User: The target is a Lon proteolytic domain-containing protein, possibly just one domain of it: MKESAQIAHTVSRAILLEKDPENTFFANSKLHLHVPAGATPKDGPSGCTMITSLLSLATKRLVRKDLAMTGEVTLTGRILPIGGVKEKTIAARRSEVKTIIFPAANRRDFDELADNVKEGLDVYFVDDYSQIYELAFGSNGHSQS

The starting design is a 72-residue minibinder: DDIYFVWLLDPDDPRHVLFSVMFPRDGSPFVLTDADGPIQTFGSLEELRRELERRDPEAARRLIRRIRRFLR

Here is the predicted structure of the unmutated complex.
Amino acid sequence: MKESAQIAHTVSRAILLEKDPENTFFANSKLHLHVPAGATPKDGPSGCTMITSLLSLATKRLVRKDLAMTGEVTLTGRILPIGGVKEKTIAARRSEVKTIIFPAANRRDFDELADNVKEGLDVYFVDDYSQIYELAFGSNGHSQS
Amino acid sequence: DDIYFVWLLDPDDPRHVLFSVMFPRDGSPFVLTDADGPIQTFGSLEELRRELERRDPEAARRLIRRIRRFLR
């Protein structure tokens, strides 16, 4: 868990350096994770979510409205598959999410869901965090650019 | 800037994260996530508090109290 958050911080720093090299938000920054002592939570925010949150803080840009995502991210920015695609899809619909991003390796898991579970969602499959950046922070009203 | 990432666990199931909030030491903005919902940004602690209170007043009290310990 703490390692996952540190990876997200490291990846976010690399991305910001590439995207906006004059932005010093991550210069000498430290990430302080506060989880109750002795707890071993199993379902905290994904690596993708943590990176997107950090970049939103750093860039002062809003995340695309009604967007959820899942997937763990390697130090090289690659997106790893997750479990529980059905459960995450159902939960996203209940939270009025309109767009959900899944790892590309989970495409089959999603395709196997019943049509009524999938209905009403815009779904994107990604294998690298750079693809998430464009979906999350693309220009408002110009998400296809 | 130091970045705080604070998790509030479900008191009935401490393996489940109820809410998580990310914020800089300077106290703006606040990025809220729950397990499967959208990523939400708030410009102030009070805006975050109002949304949390709407969803779960007891959780709001607990999480806001923890966040305040890290602000200047």
């Amino acid at each position: 868990m703490k390692e996952s958050a540190q990876i997200a911080h490291t990846v976010s720093r690399a991305i910001l350096l590439e995207k906006d090299p004059e932005n010093t938000f991550f210069a000498n920054s430290k990430l302080h994770l506060h989880v109750p002592a002795g707890a071993t939570p199993k379902d905290g925010p994904s690596g993708c979510t943590m990176i997107t949150s950090l970049l939103s803080l750093a860039t002062k840009r809003l995340v695309r409205k009604d967007l959820a995502m899942t997937g763990e991210v390697t130090l090289t920015g690659r997106i790893l598959p997750i479990g529980g695609v059905k459960e995450k899809t159902i939960a996203a619909r209940r939270s009025e999410v309109k767009t959900i991003i899944f790892p590309a390796a989970n495409r089959r898991d999603f395709d196997e869901l019943a049509d009524n579970v999938k209905e009403g969602l815009d779904v994107y499959f990604v294998d690298d965090y750079s693809q998430i950046y464009e979906l999350a922070f693309g220009s408002n009203g110009h998400s296809q650019s | 800037d130091d970045i705080y990432f604070v998790w509030l666990l479900d008191p009935d199931d401490p393996r489940h994260v109820l809410f998580s909030v990310m914020f800089p030491r300077d106290g703006s903005p606040f990025v809220l996530t729950d397990a499967d919902g959208p990523i939400q940004t708030f410009g102030s602690l009070e805006e975050l508090r109002r949304e949390l209170e709407r969803r779960d007043p007891e959780a709001a009290r607990r999480l806001i109290r923890r966040i305040r310990r890290f602000l200047r």

Where does it sit?

Advisor: Its first strand pairs with the target strand spanning K30 to H34. Other binder residues meet the target's P41 to P45 loop, the helix bearing T49 to L57, and the stretch around V63 and L67. All structures and effects on binding described here come from computation, not experiment. Each design is compared with the best design so far.

User: Binder L9, in the first strand, rests against target P36 and P41. Which way does L9M shift affinity?

Advisor: Neither way; predicted affinity is about the same, so leucine stays. Methionine reaches the same prolines and probably offers an equivalent hydrophobic surface.

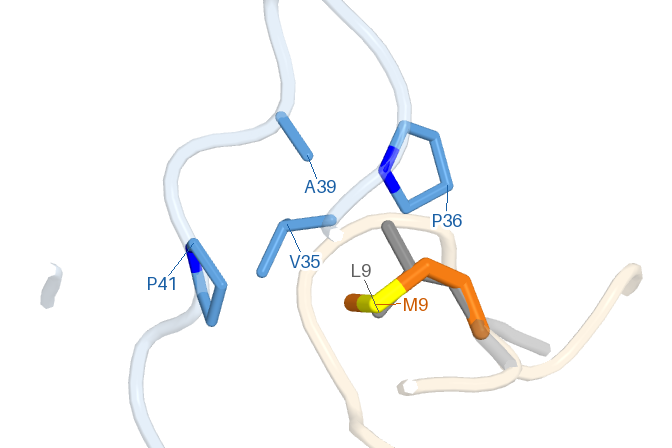
L9M beside target P36 and P41, with the old side chain gray, the new one orange and target residues blue. Throughout, dashed lines are the polar contacts of just the one model drawn; a bond that most other predictions lack is treated as absent in the text.

User: Binder loop residue R15 shares a backbone hydrogen bond with target K42 and lies near its like charge. Is R15H likely to strengthen binding?

Advisor: No, it is probably neutral and is not kept. Histidine retains the backbone bond, removes the charge pairing and adds hydrogen bonds to target T40, yet these bring no evident benefit.

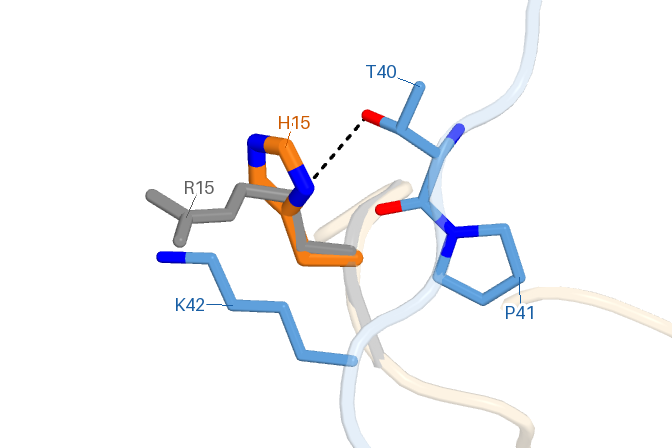
R15H near target T40, P41 and K42.

User: Binder I3 nestles among target F25, F26, L31 and L54, while D1 grazes target K30 and R66 grazes target P36. What does D1W/I3Y/R66Y mean for engagement?

Advisor: Probably much weaker engagement, so it is discarded. Y3 hydrogen-bonds to target H9 but loses F26, W1 makes backbone bonds to target N28 and S29, and Y66 meets target H34 and P36. Tyrosine may be too bulky for the hydrophobic pocket, though any of the mutations could contribute.

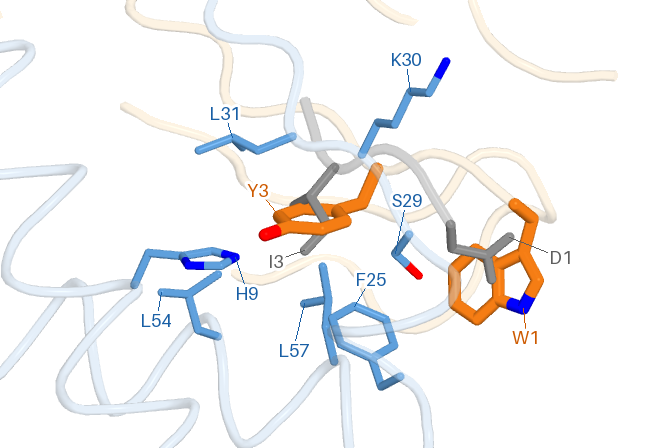
I3Y and D1W with target H9, F25, S29, L31 and L54.

User: Binder D2 hydrogen-bonds to target H32, and S20, in the second strand, touches target P45. What does D2E/S20T do to the strength of the complex?

Advisor: It is predicted to strengthen it, making this the best design so far. Both residues keep their partners, while binder D1 gains a backbone bond to target K30 and binder M22 reaches target M50. Glutamate and threonine generally suit strands better than aspartate and serine, which may help, but their effects cannot be separated.

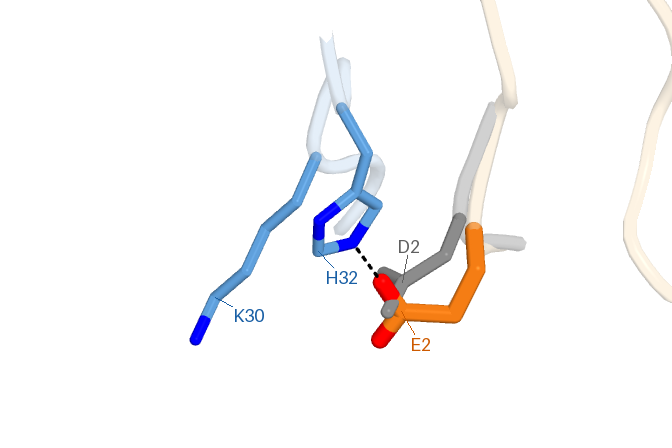
D2E beside target K30 and H32.

User: Binder I3 fills its pocket, T33 touches target T49, and A35 has no consistent partner. Does I3Q/T33D/A35V enhance binding?

Advisor: No, predicted binding falls sharply, and the design is dropped. The complex has no reliable modelled arrangement, so new contacts cannot be described. Polar glutamine in a hydrophobic pocket is one plausible cause among three.

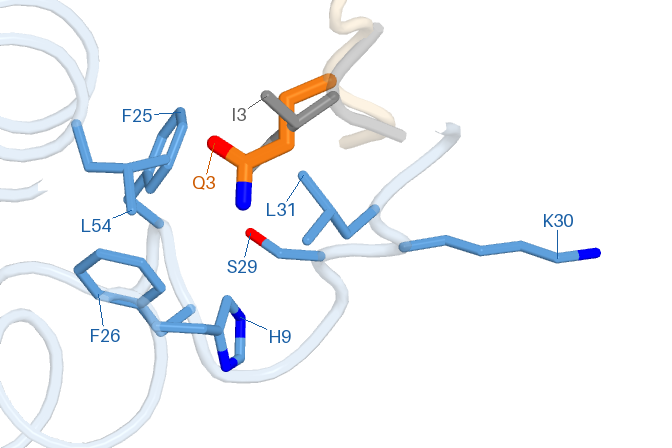
I3Q with target F25, F26, L31 and L54.

User: Binder P38, in the fourth strand, lies against target D66 and V97. Is binding impaired by P38V?

Advisor: Not at all; predicted binding improves, and this becomes the best design so far. Valine keeps the V97 contact, binder G37 gains a backbone bond to target M69, and binder D26 forms a salt bridge with target K60. Replacing rigid proline probably lets the strand settle more closely against the target.

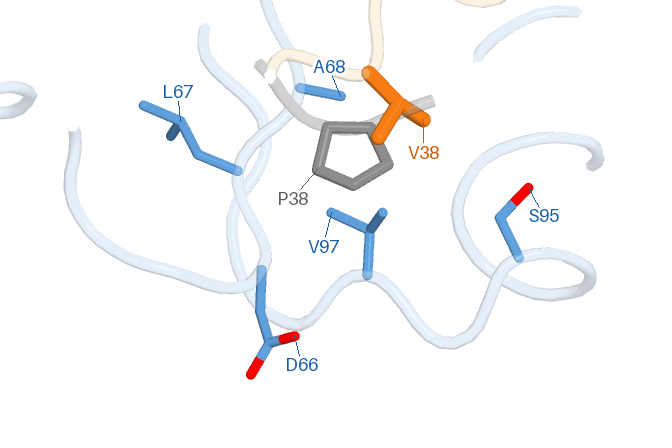
P38V near target D66, L67 and V97.

User: Binder F5 contacts target L33, P45 and M50, and R15 still bonds to target K42. In which direction does F5L/R15K move affinity?

Advisor: Downward; affinity likely drops, so neither is kept. L5 preserves the strand pairing but loses P45 and M50, and K15 loses the K42 bond. Leucine may be too short to bridge those surfaces, although either loss could matter.

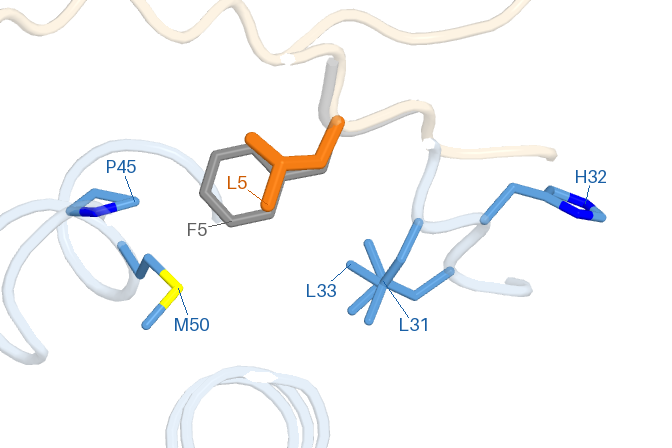
F5L with target L33, P45 and M50.

User: Binder Y4 leans on target H32. Binder I39 sits among target T52, V63 and L67, bonding to L67's backbone. Is Y4N/I39W likely to strengthen binding?

Advisor: No, it probably weakens it greatly and is set aside. N4 hydrogen-bonds to target H34. W39 reaches target M69 but loses L67, and the neighbouring backbone bond from binder G37 disappears. The large ring may push the fourth strand away, though Y4N could share the blame.

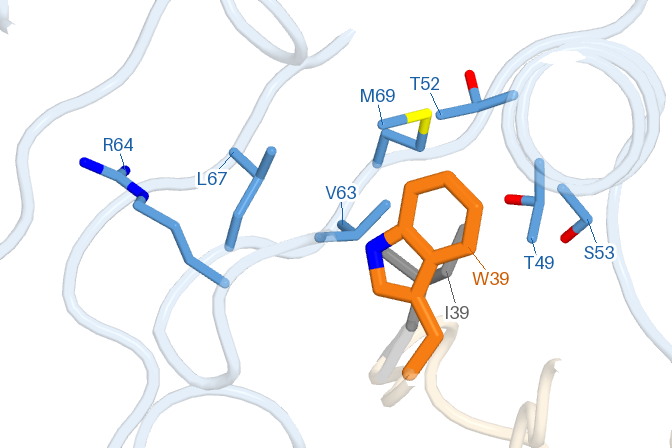
I39W among target T52, V63, L67 and M69.

User: Binder D1 touches target F25 and bonds to the backbone of target N28 and K30. Binder W7 spans target L33, V35, P41, G44 and P45. What follows for engagement from D1P/W7F?

Advisor: Probably no change, and the pair is not adopted. P1 keeps the K30 bond but loses N28. F7 holds L33 and V35 and meets target M1, while giving up the loop contacts. A smaller aromatic seems tolerable in this combination.

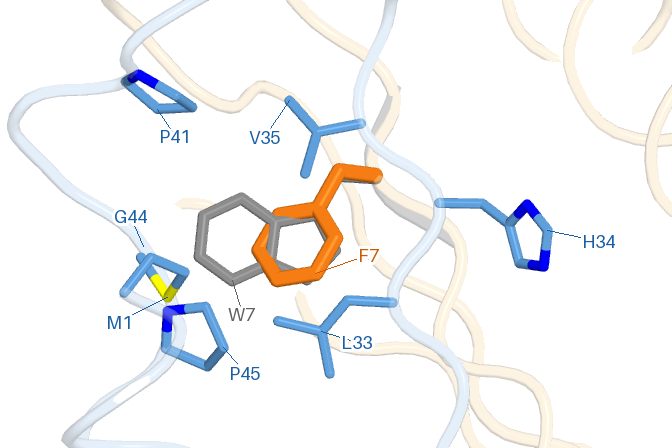
W7F with target M1, L33, V35, P41 and P45.

User: Binder R15 lies against target K42, T41 touches target L62 and V63, and F70, in the second helix, touches target H34. How does R15E/T41S/F70I affect the complex's strength?

Advisor: It is expected to strengthen it, giving a new best design so far. All three keep their contacts, including the hydrogen bond from position 41 to target V63's backbone. Binder I3 regains target F26, and binder V6 meets target H34. Glutamate may complement target K42's charge, but no salt bridge appears, and no mutation earns individual credit.

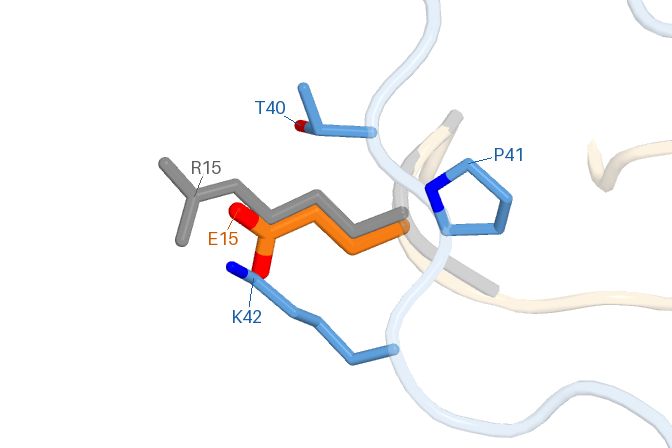
R15E near target T40, P41 and K42.

User: Binder E15 contacts target K42, T20 touches target P45, and T33 only brushes target T49 and its surroundings. Does E15P/T20R/T33I enhance binding?

Advisor: No, it reduces predicted binding and is dropped. P15 keeps the K42 bond, R20 bonds to target D43's backbone, and I33 rests on T49. However, binder H16 loses its hydrogen bond to D43, suggesting that proline or the long arginine disturbs the fit against this loop.

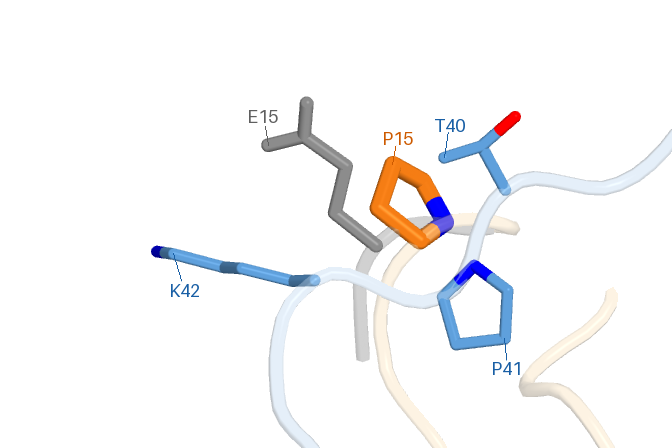
E15P beside target T40, P41 and K42.

User: Binder P24, in the second strand, rests on target L57. Does P24A impair binding?

Advisor: No, binding is predicted to be preserved, and without a gain proline stays. Alanine scarcely reaches L57, so that particular contact probably contributes little.

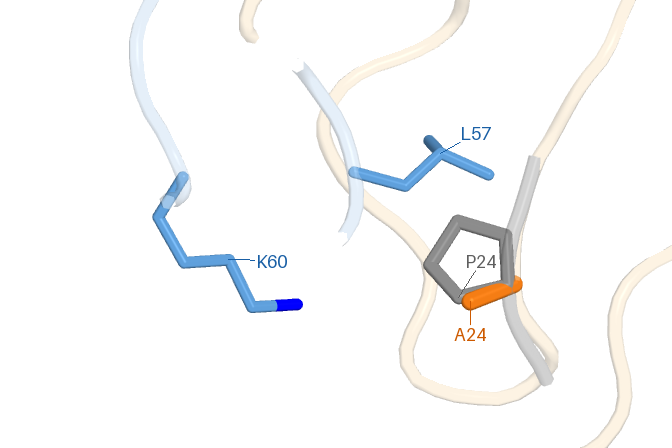
P24A near target L57 and K60.

User: Binder loop residue D36 touches target A91, and I39 sits among target T52, V63 and L67. Which way does D36Y/I39R shift affinity?

Advisor: Downward; affinity likely drops steeply, so both are discarded. Y36 spreads over target E87, K88 and A91. R39 hydrogen-bonds to target S53 but loses T52 and L67, including the backbone bond. Like tryptophan, arginine may be too large here, and it brings charge to a largely hydrophobic spot. Y36 may also cost something.

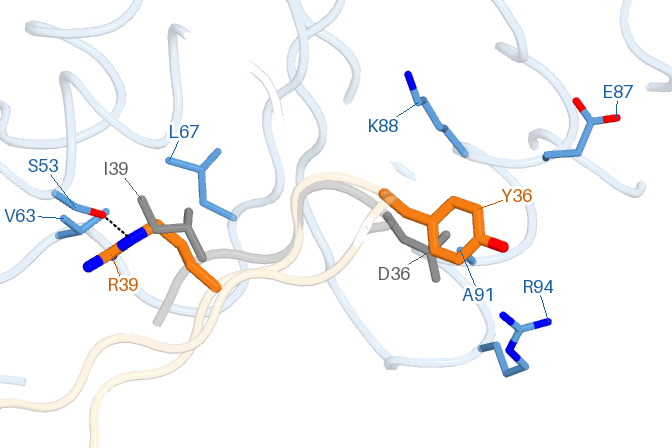
I39R and D36Y with target S53, V63, L67, K88 and A91.

User: Binder Y4 touches target H32, F5 spans target L33, P45 and M50, and F42 skims target L62. Is Y4L/F5L/F42L likely to strengthen binding?

Advisor: No, it probably weakens it and is not retained. L4 keeps H32, L42 has no lasting contact, and L5 again loses P45 and M50. That repeated loss suggests position 5 benefits from phenylalanine's reach, although F5L never appears alone.

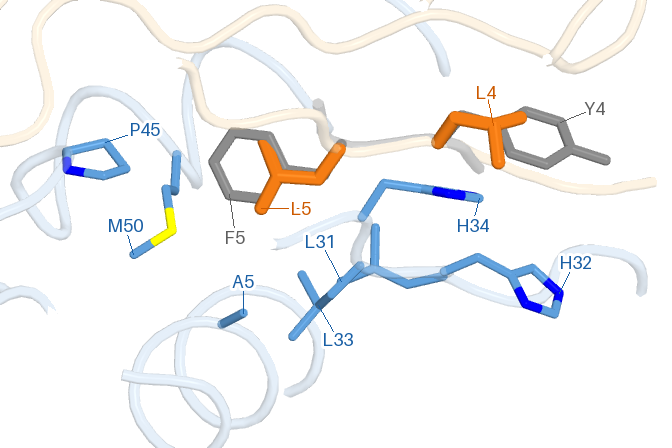
F5L and Y4L with target H32, L33, P45 and M50.

User: Binder D36 still touches target A91. What is the consequence of D36L for engagement?

Advisor: Probably weaker engagement, so aspartate stays. Leucine contacts target A91 and A92 and makes a backbone bond to target M69, but binder D26 and S28 lose their bonds to target K60. A bulkier hydrophobic residue may shift the binder at the expense of distant contacts, which would also fit the D36Y design.

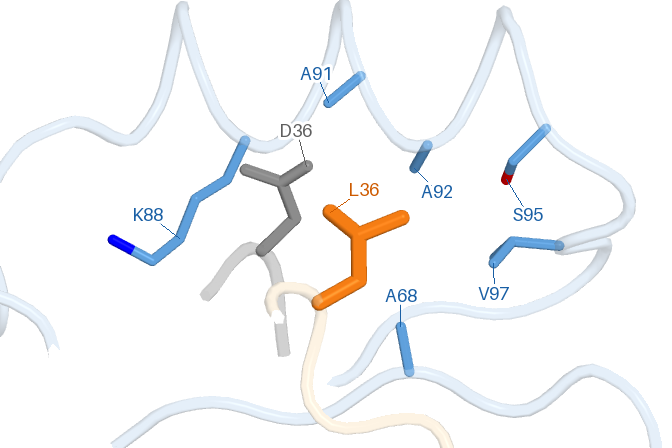
D36L near target K88, A91 and A92.

User: Binder T20 touches target P45, S41 contacts target L62 and V63, and I70 touches target H34. What does T20S/S41Q/I70V do to the strength of the complex?

Advisor: It is predicted to weaken it greatly and is dropped. Q41 and V70 keep their partners, while S20 nearly loses P45. Binder V17's bond to target D43 and the salt bridge to target K60 also vanish. These shifts do not clearly explain so large a drop.

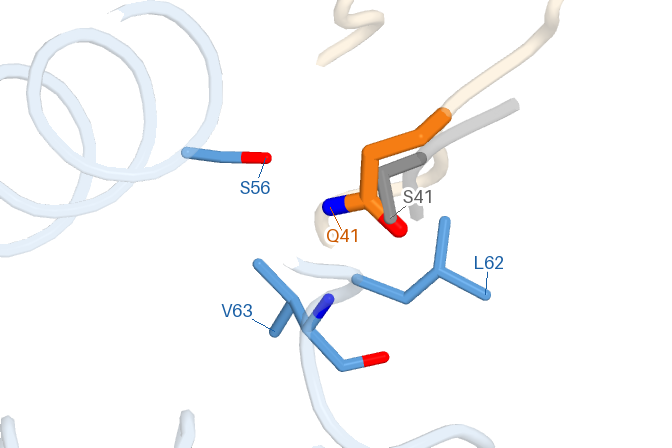
S41Q with target S56, L62 and V63.

User: Which design is best overall?

Advisor: The one carrying D2E/R15E/S20T/P38V/T41S/F70I, with a confidently modelled interface and far better predicted binding than the start: DEIYFVWLLDPDDPEHVLFTVMFPRDGSPFVLTDADGVIQSFGSLEELRRELERRDPEAARRLIRRIRRILR

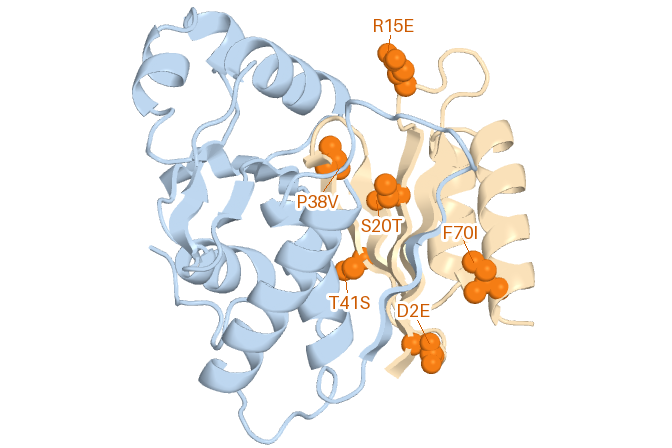
The final complex, with the target pale blue, the binder pale orange and side chains that differ from the start as orange spheres.

User: What does this target want from a binder?

Advisor: The predictions favor a first strand paired with target K30 to H34, carrying compact hydrophobic I3 for the pocket by target F25 and L54, aromatic F5 for target P45 and M50, and an aromatic at position 7. The fourth strand does best with valine instead of proline at 38 and with I39 against target T52, V63 and L67, preserving backbone bonds to target L67 and M69.

Around these anchors, they favor binder E2, E15, T20, S41 and I70, all gained in combinations, and intact bonds to target D43 and K60. Binder positions 9 and 24 tolerate the modest changes tried.

They disfavor leucine at binder position 36 and, on evidence from combined mutations, bulky or polar replacements at 3 and 39 and a smaller side chain at 5. New local contacts are a poor guide when they come at the cost of strand pairing or established contacts elsewhere.